User: The target is a DUF4325 domain-containing protein.

Target sequence: MVEFKFSQFGTNFGSSDMGAKIRQQLRPLLDNDEKVVLDFTGVNVVTNSFADECIAKLLLEMPLDDLKKHTTFRGLNPLAERSVLVALQRRYKVIRKQVKI

Starting antibody Fv: VH: DVQLQESGPSLVKPSQTLSLTCSVTGDKKKSSAKSWIRKFPGNRLEYMGYVTRFSIIYYNPSLKSRISITRDTSKNQYYLDLNSVTTEDTATYYCANGPPSYWGQGTLVTVSA VL: DIVLTQSPATLSVTPGNSVSLSCRASQSVIYLQHWYQQKSHESPRLLIKYQDKLLSGIPSRFRGRGRGTRFRLSINSVETEDFGMYFCQQLFWSFNTFGGGTKLEIK

Reply: All structures and binding effects here are computed predictions, not measurements.

User: Numbering runs sequentially along each chain, with H: for heavy, L: for light and no prefix for the target. The first trial makes I to R at position H:56, G to F at H:98 and L to Y at L:32. The start has no reliable pose to show earlier contacts. True or false: predicted binding changes very little.

Reply: False; predicted binding improves, making this the current lead. H:R56 rests against E61 and H:F98 against D31, while L:Y32 contacts V2 and L29 and hydrogen-bonds to the E3 backbone. Larger side chains may supply missing surface, though no single edit can take credit.

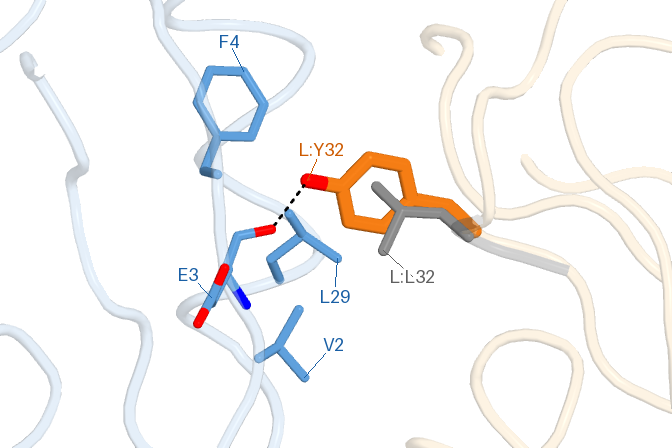
L to Y at L:32 near target V2, E3, F4 and L29, with the old side chain gray, the new orange and the target blue. Here and below, any dashes link polar atoms that lie close in one sampled model; the text follows the consensus of the predictions, so the two can differ.

User: What verdict would you give K to V at position H:29, F to Y at H:54 and W to N at L:93? H:K29 forms a salt bridge with D33, H:F54 lies against M62, P63 and D66, and L:W93 grazes Q25.

Reply: Favourable; predicted binding goes up, and all three carry forward. H:Y54 keeps the ring's contacts, reaches E61 and hydrogen-bonds to D31. H:V29 has no lasting contact, and L:N93 skims Q24 and P28. The added hydroxyl may help, as may a new bond from H:Y58 to R27, but the effects are not separated.

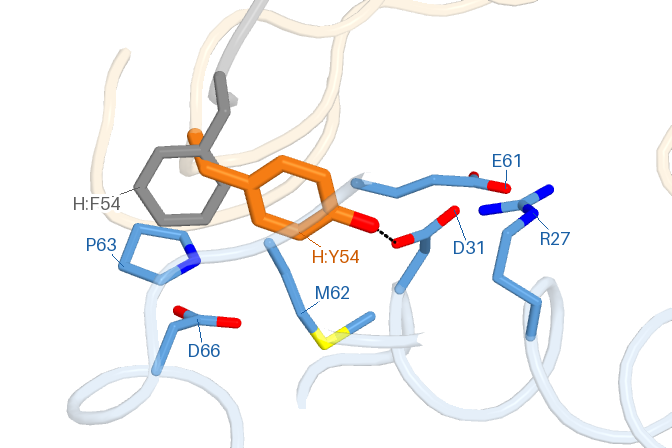
F to Y at H:54 near target D31, E61, M62, P63 and D66.

User: L:S94 hydrogen-bonds to R27. Estimate whether S to Y at position L:94 improves, impairs or maintains binding.

Reply: It is predicted to impair binding, so serine stays. Tyrosine lies against R27 and P28 without that bond. H:Y54 gains a bond to D66, but H:Y50 loses its R27 bond and H:R53 its D66 salt bridge, suggesting that the bulky ring disturbs the polar network.

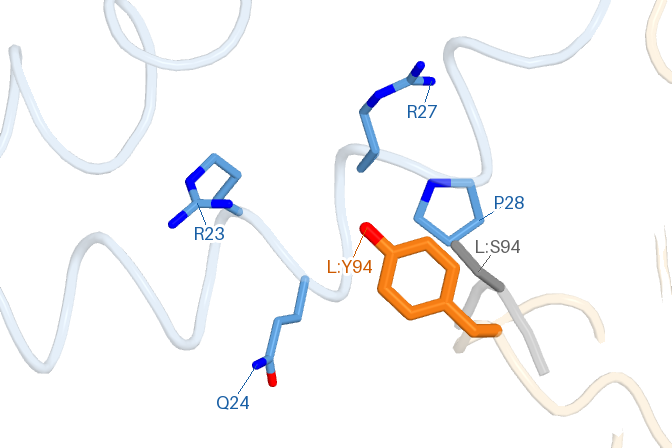
S to Y at L:94 near target R23, Q24, R27 and P28.

User: Do Y to K at position H:50, R to G at H:53 and Y to H at H:58 make the binder stick better? H:Y50 hydrogen-bonds to R27 and D31, and H:Y58 to R27 and E61. H:R53 pairs with D66 and bonds to H70 and the backbone of L30, D31 and N32.

Reply: No, predicted binding is far worse, and the current lead stands. No dependable pose emerges, plausibly because so much hydrogen bonding is disrupted at once.

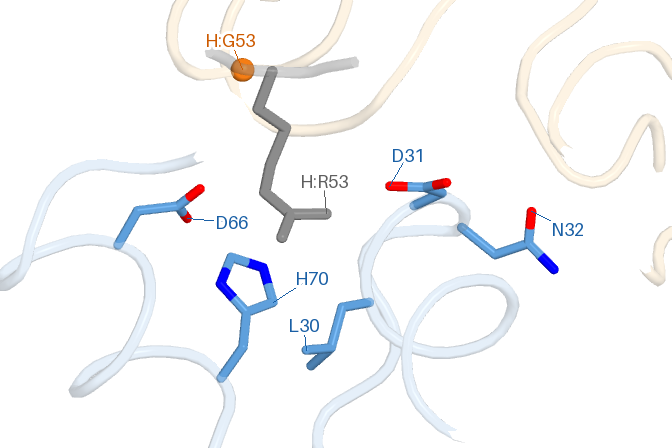
R to G at H:53 near target L30, D31, N32, D66 and H70.

User: Take R to L at position H:53, Y to W at H:58 and Y to W at L:50. The heavy residues make the bonds just described; L:Y50 touches V2 and bonds to N32. True or false: binding hardly changes.

Reply: False; modelled binding deteriorates sharply, with no trustworthy pose, and the edits are dropped. Leucine cannot reproduce arginine's polar bonds, and the tryptophans may be too bulky.

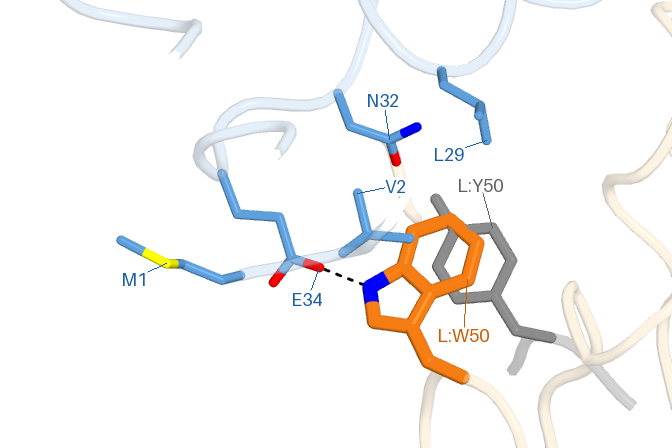
Y to W at L:50 near target V2, L29, N32 and E34.

User: What is your verdict on S to L at position H:32, Y to F at H:54 and L to G at L:91? H:S32 brushes D33, H:Y54 bonds to D31, and L:L91 lightly touches L29 and N32.

Reply: Unfavourable; predicted binding falls steeply, and the current lead stays. The pose becomes uncertain. Losing the hydroxyl may contribute, but an earlier lead holds a pose with H:F54, so the other edits probably matter too.

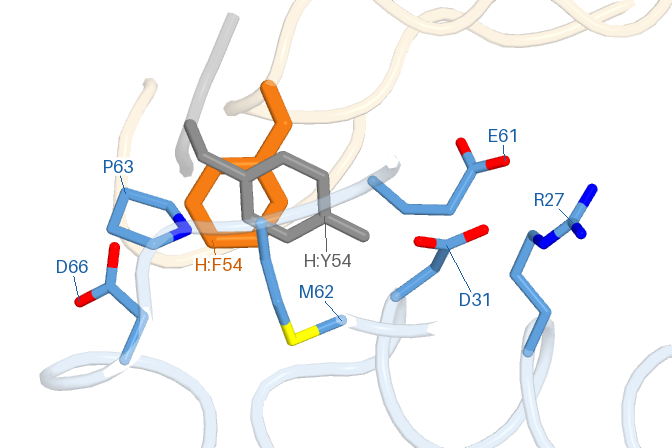
Y to F at H:54 near target D31, M62, P63 and D66.

User: Estimate the effect of Y to F at position H:50 alone, where tyrosine bonds to R27 and D31.

Reply: It is expected to impair binding greatly and is not kept. No convincing pose remains. Only the hydroxyl is removed, which suggests that its hydrogen bonds anchor the interface.

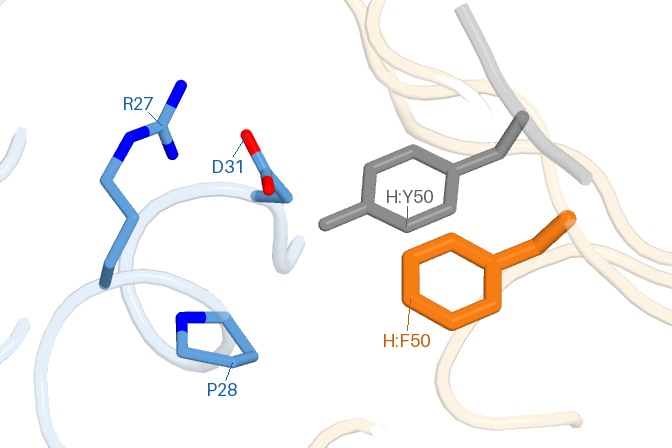
Y to F at H:50 near target R27, P28 and D31.

User: Is binding better with R to T at position H:53, Y to L at H:54 and Y to H at L:32? Both heavy residues engage D31 and D66, while L:Y32 now sits against F4 and L29.

Reply: No, computed binding is much worse, and the current lead holds. There is no settled pose. The smaller side chains may fall short of their partners, though blame cannot be divided among them.

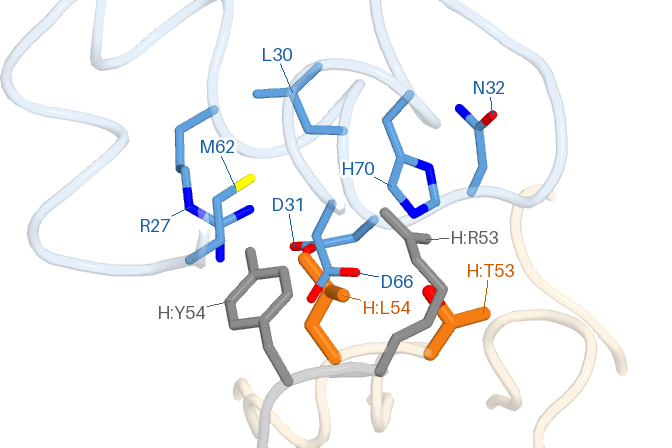
Y to L at H:54 and R to T at H:53 near target D31, M62, D66 and H70.

User: H:P99 rests against N32. True or false: P to M at position H:99 changes binding very little.

Reply: False; predicted binding improves greatly, and this becomes the current lead. Methionine only grazes N32 and E34, which does not explain the gain. Elsewhere, H:F98 reaches N32, L:Y32 reaches V2 and L:Y50 bonds to E34, although L:S94 loses its R27 bond. Removing proline's backbone constraint may let neighbouring residues settle better.

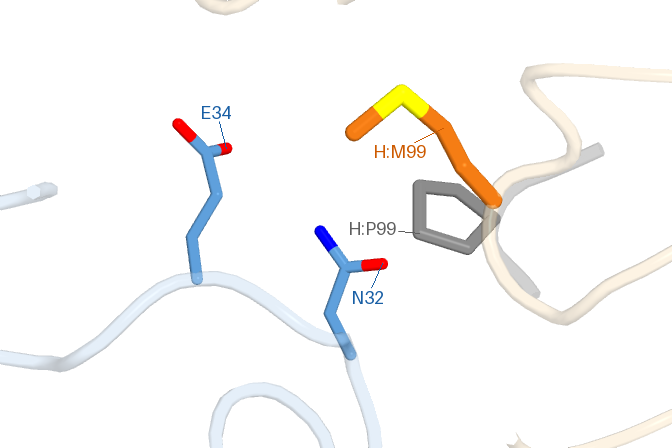
P to M at H:99 near target N32 and E34.

User: What verdict goes to F to L at position L:92 with N to Q at L:93? Both old residues contact Q25.

Reply: Favourable; modelled binding rises, and both edits join the current lead. L:L92 still lies against Q25, while L:Q93 only brushes it. These contacts offer no clear reason for the gain.

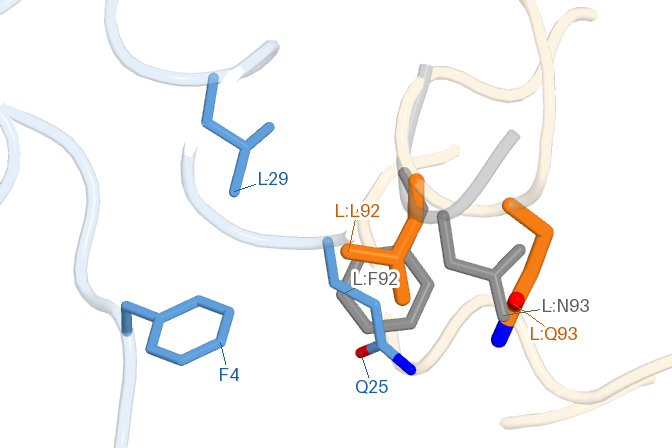
F to L at L:92 and N to Q at L:93 near target F4, Q25 and L29.

User: Estimate how Y to H at position H:54 with F to L at H:98 affects binding. H:Y54 bonds to D31 and contacts M62, P63 and D66; H:F98 covers D31 and N32.

Reply: The pair is predicted to impair binding severely and is discarded. Both keep their packing partners, but H:H54 bonds to D66 instead of D31, H:Y50 loses its R27 bond and H:R53 its H70 bond. Packing alone seems insufficient here.

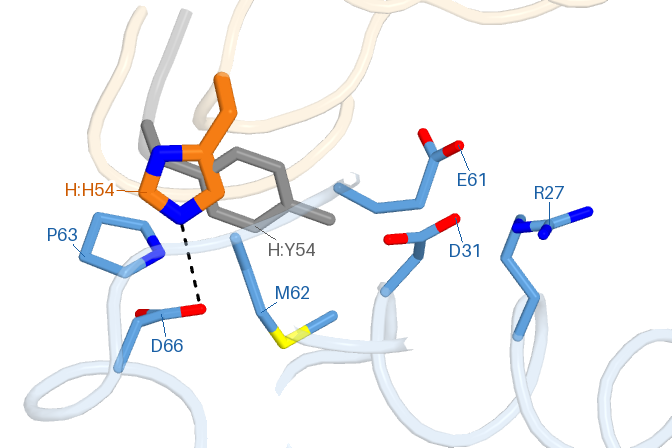
Y to H at H:54 near target D31, M62, P63 and D66.

User: Do Y to E at position H:58, Y to Q at L:31 and Y to W at L:32 strengthen binding? H:Y58 bonds to R27 and E61, and both light tyrosines bond to the E3 backbone.

Reply: No, predicted binding is far weaker, so the tyrosines stay. H:E58 forms a salt bridge with R27, and L:W32 still covers V2, F4 and L29. However, both E3 bonds vanish, H:Y50 loses its R27 bond, and H:R56 approaches the like-charged R27. These costs probably outweigh the new charge pair.

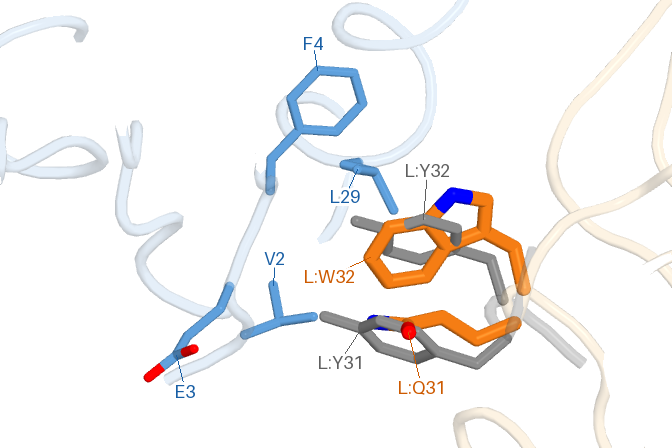
Y to W at L:32 and Y to Q at L:31 near target V2, E3, F4 and L29.

User: H:F98 lies over D31 and N32. True or false: F to H at position H:98 makes little difference.

Reply: False; computed binding deteriorates greatly, and phenylalanine stays. Histidine adds hydrogen bonds to N32 and the P28 backbone, while H:R53 loses its packing against D31. Burying a more polar ring may cost more than those bonds repay.

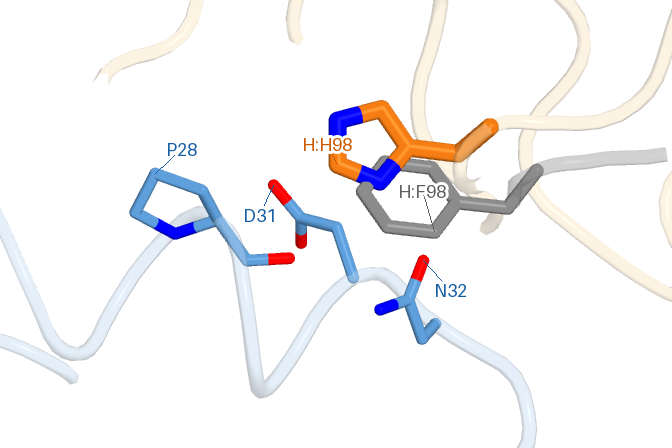
F to H at H:98 near target P28, D31 and N32.

User: What is the verdict on R to E at position H:53? Arginine pairs with D66 and bonds to H70 and the backbone from L30 to N32.

Reply: Unfavourable; predicted binding drops sharply, so arginine remains. Glutamate pairs with K69 and bonds to H70, but loses the backbone bonds and sits near the negative D66. H:R56 also loses its salt bridge with E61. The site apparently suits a positive hydrogen-bond donor.

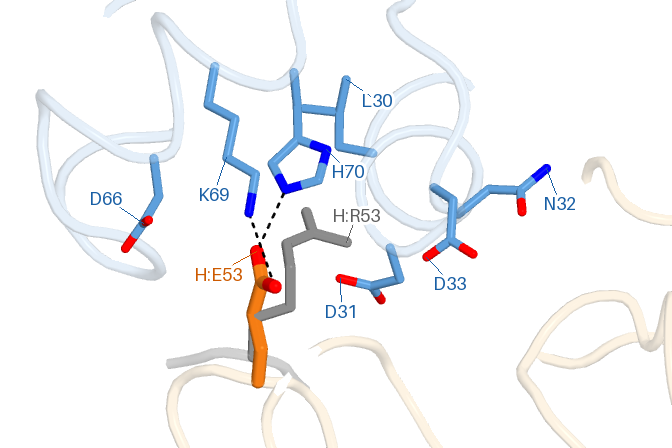
R to E at H:53 near target D31, D66, K69 and H70.

User: Estimate the effect of Y to E at position H:54, F to L at H:98 and Y to W at L:32. Both heavy rings meet D31; L:Y32 touches V2, E3, F4 and L29.

Reply: They are expected to impair binding heavily, leaving the current lead unchanged. No credible pose appears. Glutamate may be repelled by D31 and D66, but the other edits also occur in earlier losing trials, so the cause is unresolved.

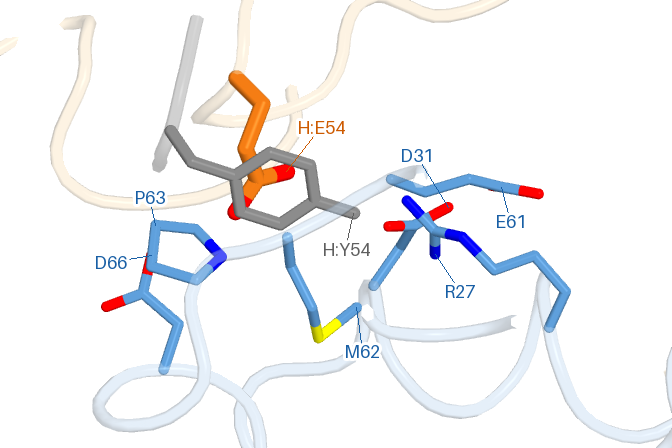
Y to E at H:54 near target D31, E61, M62, P63 and D66.

User: Does the binder hold better with Y to H at position L:31 and Y to K at L:50? L:Y31 bonds to the E3 backbone; L:Y50 touches V2 and bonds to N32 and E34.

Reply: No, modelled binding is far worse, and neither is kept. L:K50 retains V2 and forms a salt bridge with E34 but loses N32, while L:H31 merely skims E3. The salt bridge seemingly cannot replace the tyrosines' hydrogen bonds.

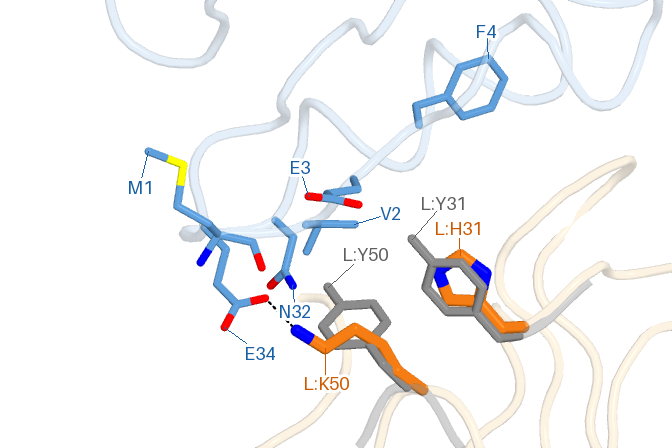
Y to K at L:50 and Y to H at L:31 near target V2, E3, N32 and E34.

User: Which design is best overall, and what does this target want?

Reply: The best is the lead from the tenth trial, predicted to bind far better than the start, with a confidently modelled interface: VH: DVQLQESGPSLVKPSQTLSLTCSVTGDKVKSSAKSWIRKFPGNRLEYMGYVTRYSRIYYNPSLKSRISITRDTSKNQYYLDLNSVTTEDTATYYCANFMPSYWGQGTLVTVSA VL: DIVLTQSPATLSVTPGNSVSLSCRASQSVIYYQHWYQQKSHESPRLLIKYQDKLLSGIPSRFRGRGRGTRFRLSINSVETEDFGMYFCQQLLQSFNTFGGGTKLEIK

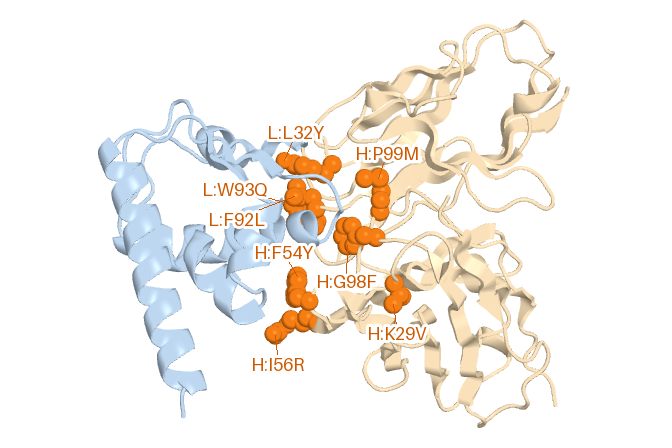
The final complex, with the target pale blue, the binder pale orange and side chains differing from the start as orange spheres.

Its edited residues are H:V29, H:Y54, H:R56, H:F98, H:M99, L:Y32, L:L92 and L:Q93.

The predictions favour tyrosines at H:50, H:54 and H:58 to hydrogen-bond across R27, D31 and E61, arginines at H:53 and H:56 to pair with D66 and E61, and phenylalanine at H:98 over D31 and N32, followed by methionine rather than proline. On the light chain, they favour tyrosines at L:31, L:32 and L:50 along V2 to F4, L29, N32 and E34, with L:K49 pairing with E34, although those tyrosines are only tested in combined edits.

Single edits argue most directly against removing the H:50 hydroxyl, reversing the H:53 charge, or placing histidine at H:98 or tyrosine at L:94. The predictions do not favour gaining a salt bridge at the expense of the existing hydrogen-bond network.